Engineer: The target is a phosphate ABC transporter substrate-binding protein from Betaproteobacteria, possibly just one domain of it. The site is a helical patch, and the starting design is a 64-residue minibinder.

Target: MNYIKAIAGLIAILAVTPSYALAEGYVVAHSSVRLGASDIKEVFVGNMQFAGSIKLVPVDNGAVQGDFLSKMLKMDPDRYANTWAKKSFREGLTPPPIKSGDAEVLDFVKRTPGAIGYVSRQAAGANVIVQY

Starting design: DESLEERILKALKRVVKDNDDEAFEELMKLVRGGDGGKVLKKLLKESDDEREKALLKFLLEQQQ

This is the structural model for those sequences.
């Protein structure tokens, strides 16, 4: 057998480099919400209750809150909690309810006019305001 | 040597009297640590000031 043509299988071992994927985040809102990226902090710290005639309903995502606070609000969790404690006591404002994760936030945002939240993965049909 | 109760009471009075934001933040830290809930209950029982009582009740509600 003089003609064994060795097909040199080029085993391209794709080095799966760990992605430099910093935790990506997406601020999502109900279709009724018209906000710019610069408004997000004001909403989540309780300084903005309306966008036009639409009452805003911010929600927190317990699974990724720390990343959101750090990147979008530039606040640590204690400072965020203290901000809401002051507003709750002095102004009677209700802090954003905390949803357990992305699915719960997306469901709430889809169903609730004025709702705004954040998720770690983009979902089809979600109204994305900003990626962070 | 200031006790937890003395520090909480001092911060509480600064918040009520002066609307002191730094005192509010200090109060939240003090209450979150140690035996904060027991101190809050004691101070609520002893307080004669309606604004102090409202803040103390609020702080107790923030605890589990």

How do they meet?

Analyst: The binder's second and fourth helices face target residues Asp78, Ala81, Asn82, Ala85, Lys86, Ser88, Phe89 and Arg90. All structures and binding effects here come from computation, not measurement.

Engineer: True or false: changing the binder's aspartate 21 to histidine weakens binding.

Analyst: True, it is predicted to weaken. Asp21, on the second helix, forms a salt bridge with the target's Arg90. Histidine lacks the negative charge, which may explain why this mutant has no reliable docked position. We keep aspartate.

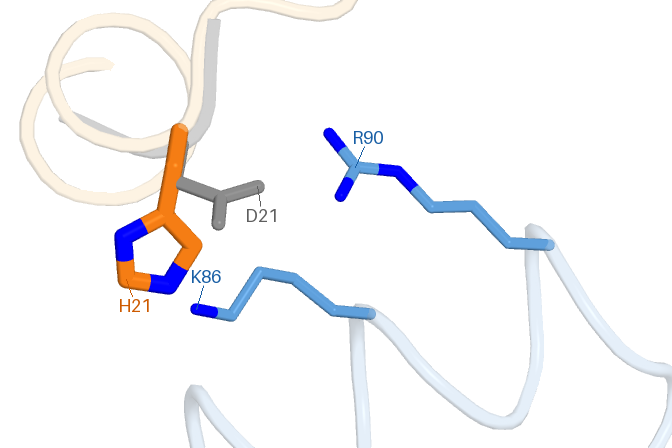
Aspartate 21 to histidine, overlaid on the earlier pose near Lys86 and Arg90, with the old side chain gray, the new one orange and target residues blue. Throughout, dashed lines are the polar contacts of just the one model drawn; the description keeps to bonds found in a majority of the models.

Engineer: Can you tell me whether leucine 55 to phenylalanine improves or worsens binding?

Analyst: It worsens predicted binding. Leu55, on the fourth helix, rests against the target's Phe89. With phenylalanine the binding geometry is uncertain, so being hydrophobic is apparently not enough. Leucine stays.

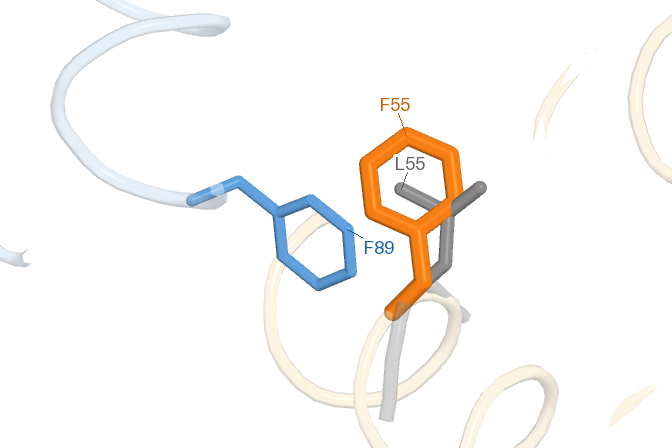
Leucine 55 to phenylalanine, overlaid on the earlier pose beside the target's Phe89.

Engineer: Consider leucine 55 to arginine. Does it raise, lower or preserve binding?

Analyst: It lowers modelled binding, again leaving no dependable pose. A long, charged chain probably cannot reproduce leucine's compact nonpolar contact with Phe89.

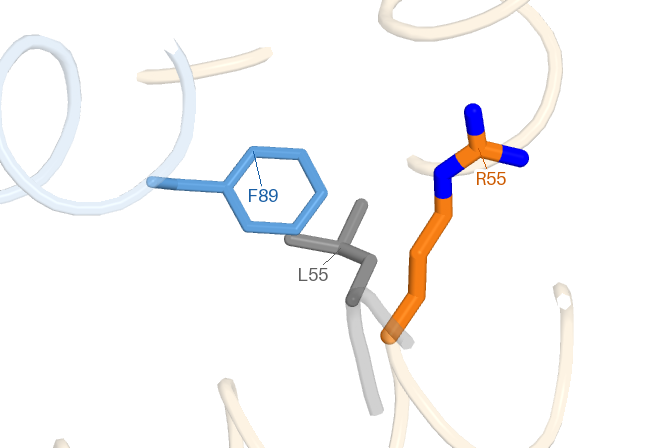
Leucine 55 to arginine, overlaid on the earlier pose beside the target's Phe89.

Engineer: What's the binding outcome of phenylalanine 24 to arginine?

Analyst: A predicted reduction. Phe24, on the second helix, lies against the target's Ala85, Lys86 and Phe89. The mutant cannot be placed confidently, perhaps because it trades that broad ring for a positive charge near Lys86. The starting sequence remains the working design.

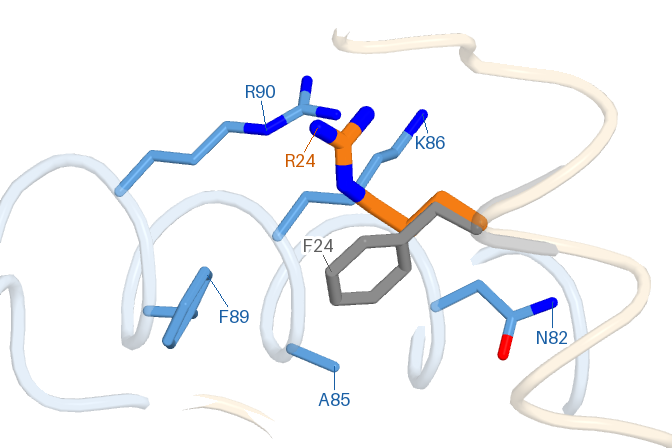
Phenylalanine 24 to arginine, overlaid on the earlier pose near the target's Ala85, Lys86 and Phe89.

Engineer: Which direction does binding move with glutamate 25 to aspartate?

Analyst: Sharply upward, in the prediction. Glu25, on the second helix, leans on the target's Asn82 and forms a salt bridge with Lys86. Aspartate gives up that packing but keeps the bridge, while the binder's Arg32 gains packing against the target's Asp78. The shorter acid may let the helices settle together better. This becomes the working design.

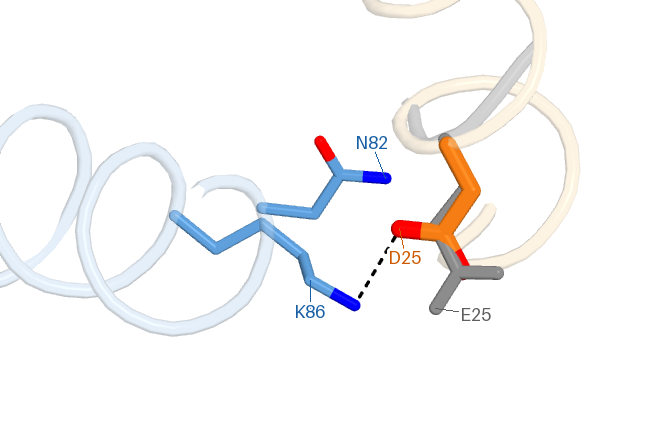
Glutamate 25 to aspartate, with the target's Asn82 and Lys86.

Engineer: True or false: glycine 34 to proline makes it a weaker binder.

Analyst: False, it is expected to bind more strongly. Neither residue makes lasting contact with the target from this loop, so contacts don't explain the gain. Proline might stiffen the backbone just past the second helix. Pro34 joins Asp25 in the working design.

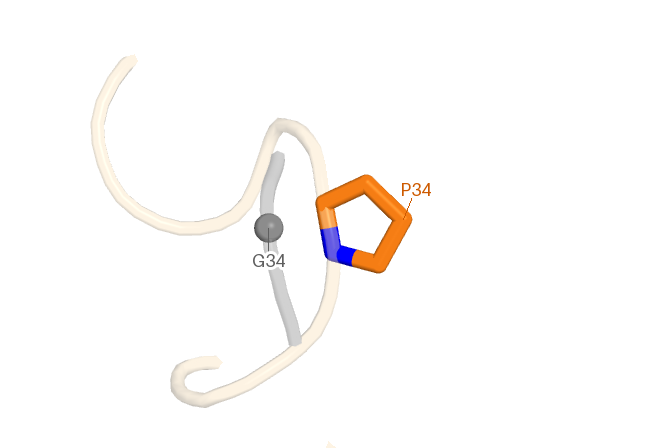
Glycine 34 to proline, with no target residue close enough to draw.

Engineer: Does phenylalanine 58 to tryptophan improve or worsen binding?

Analyst: It worsens it greatly, by the prediction. Phe58, on the fourth helix, nestles against the target's Ala85, Ser88 and Phe89. Tryptophan yields no trustworthy pose, suggesting that its larger ring fits that surface poorly.

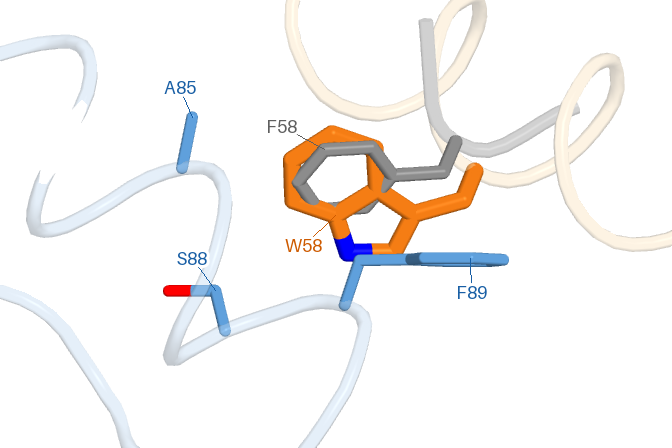
Phenylalanine 58 to tryptophan, with the target's Ala85, Ser88 and Phe89.

Engineer: Consider methionine 28 to alanine. Is binding raised, lowered or preserved?

Analyst: Computed binding is lowered a great deal. Met28 reaches from the second helix to the target's Asn82 and Ala85. Alanine is probably too short to fill that space, and the mutant's placement becomes uncertain. Methionine stays.

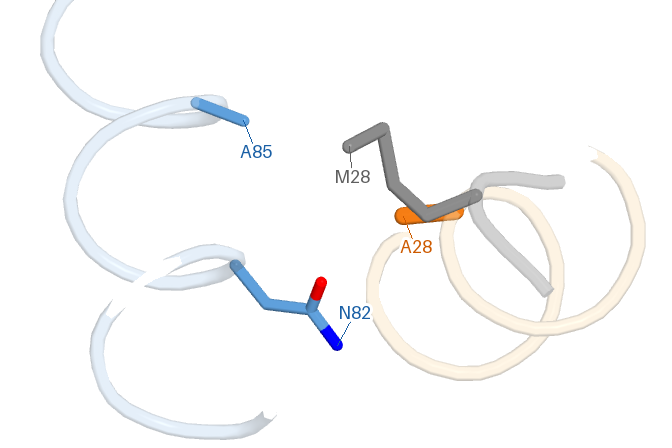
Methionine 28 to alanine, with the target's Asn82 and Ala85.

Engineer: What's the outcome of phenylalanine 58 to asparagine?

Analyst: A reduction in predicted binding. Asparagine forms a hydrogen bond to the target's Ser88 but loses the ring's packing against Ala85, Ser88 and Phe89. The polar contact seems a poor exchange, so Phe58 remains.

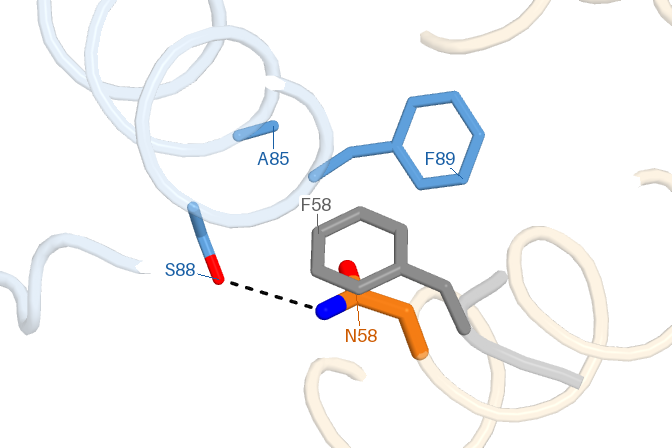
Phenylalanine 58 to asparagine, with the target's Ala85, Ser88 and Phe89.

Engineer: Which way does binding move with leucine 55 to tyrosine?

Analyst: Steeply downward, as modelled. Leucine's contact with Phe89 gives way to an unresolved binding geometry. As with phenylalanine, a flat ring appears to be the wrong shape here.

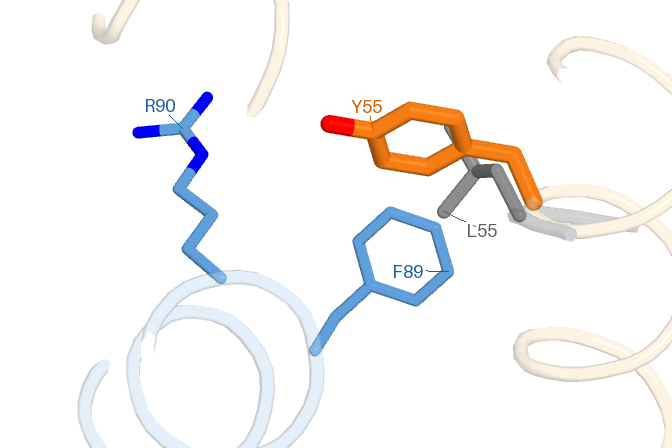
Leucine 55 to tyrosine, with the target's Phe89 and Arg90.

Engineer: True or false: aspartate 25 to asparagine weakens binding.

Analyst: True, it is predicted to become much weaker. In the working design, Asp25 has a hydrogen bond to the target's Asn82 as well as its salt bridge with Lys86. Asparagine only grazes both, and the binder's Phe24 loses its packing against Phe89. Since the two side chains are nearly the same size, the charge seems to matter. We keep Asp25.

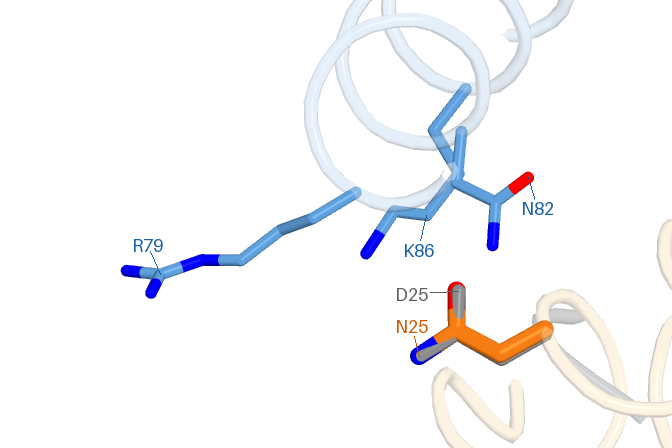
Aspartate 25 to asparagine, with the target's Arg79, Asn82 and Lys86.

Engineer: Can you tell me whether leucine 55 to valine helps or hurts?

Analyst: It hurts predicted binding badly, and no convincing pose emerges. Valine may fall short of Phe89, and it suits helices less well. With larger, charged and smaller replacements all losing, leucine's particular shape looks important.

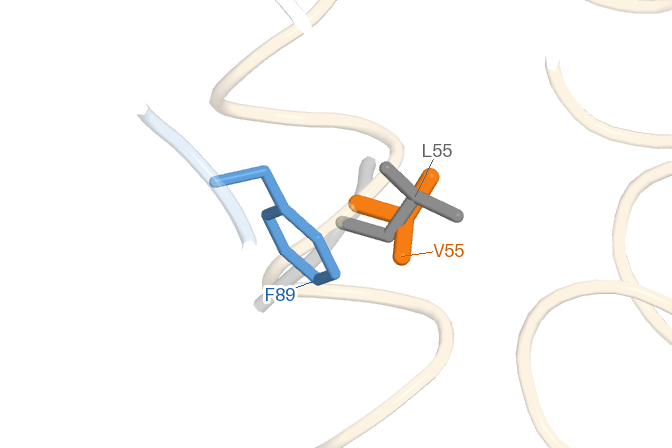
Leucine 55 to valine, with the target's Phe89.

Engineer: Consider valine 31 to leucine. Does it raise, lower or preserve binding?

Analyst: It raises expected binding. Neither side chain consistently touches the target from this spot on the second helix, so contacts offer no explanation. Leucine might steady the helix or the binder's core. The working design now carries Asp25, Leu31 and Pro34.

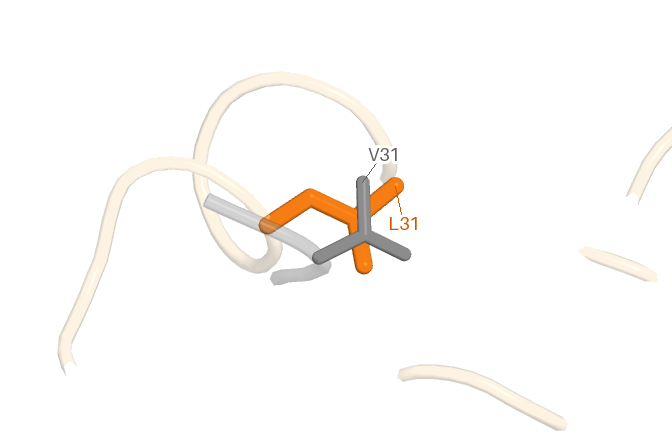
Valine 31 to leucine, with no target residue close enough to draw.

Engineer: What's the binding outcome of glutamate 61 to lysine?

Analyst: No meaningful shift is predicted. This fourth-helix position has no stable target contact with either residue, which may be why it tolerates reversing the charge. Glutamate stays.

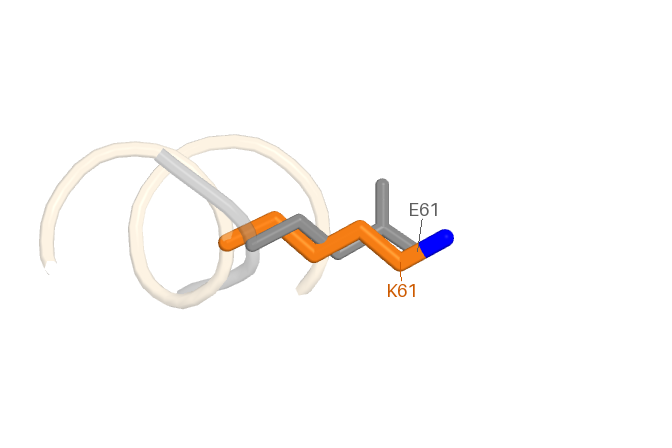
Glutamate 61 to lysine, with no target residue close enough to draw.

Engineer: Which direction does binding move with isoleucine 8 to methionine?

Analyst: Nowhere; the prediction stays about flat. One hydrophobic residue replaces another on the first helix, and neither engages the target steadily. The working design is unchanged.

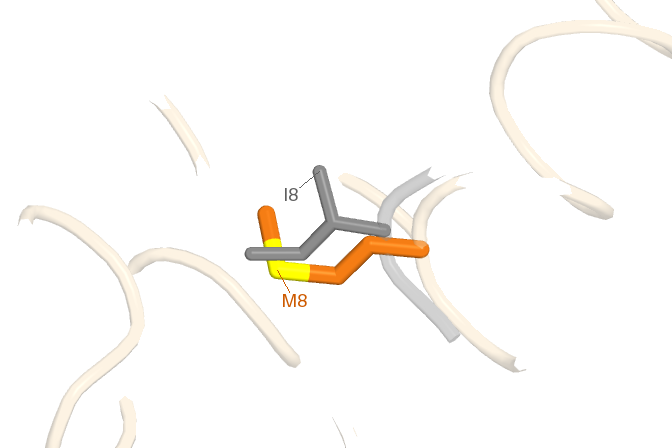
Isoleucine 8 to methionine, with no target residue close enough to draw.

Engineer: True or false: glycine 33 to aspartate makes it a weaker binder.

Analyst: True, it is computed to be far weaker. Neither loop residue has a steady hold on the target, but the neighbouring Arg32 loses its hydrogen bonds to the target's Asn82 and the backbone of Asp78. Glycine may permit a turn that positions Arg32, so it stays.

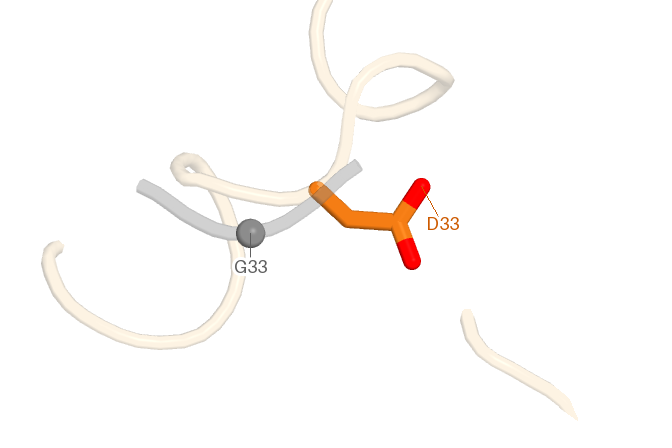
Glycine 33 to aspartate, with no target residue close enough to draw.

Engineer: Which design comes out best overall?

Analyst: The one combining glutamate 25 to aspartate, valine 31 to leucine and glycine 34 to proline. It is predicted to bind far better than the start, with a confidently modelled interface.

Final design: DESLEERILKALKRVVKDNDDEAFDELMKLLRGPDGGKVLKKLLKESDDEREKALLKFLLEQQQ

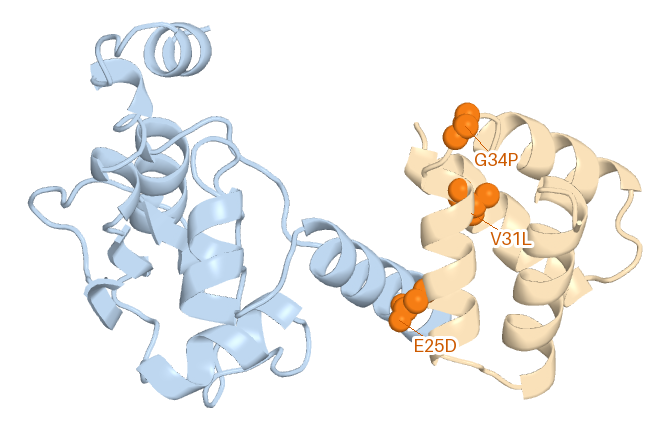
The final complex, with the target pale blue, the binder pale orange and side chains that differ from the start as orange spheres.

Engineer: So what does this target want from a binder?

Analyst: The predictions favor a closely fitted nonpolar centre: the binder's Phe24 and Phe58 against the target's Ala85 and Phe89, Met28 against Asn82 and Ala85, and Leu55 against Phe89. Around it they favor complementary charges, with Asp21 facing Arg90 and the short acid Asp25 facing Lys86 and Asn82. The binder's Arg32 pairs with Asp78 and hydrogen-bonds to Asn82, and its Asn19 hydrogen-bonds to Arg90, though neither is tested by replacement. Away from direct contact, Leu31, Gly33 and Pro34 are preferred.

They argue against neutralizing either acid, making Phe24 charged, shrinking Met28, resizing Leu55 or Phe58, or putting aspartate in the loop right after Arg32.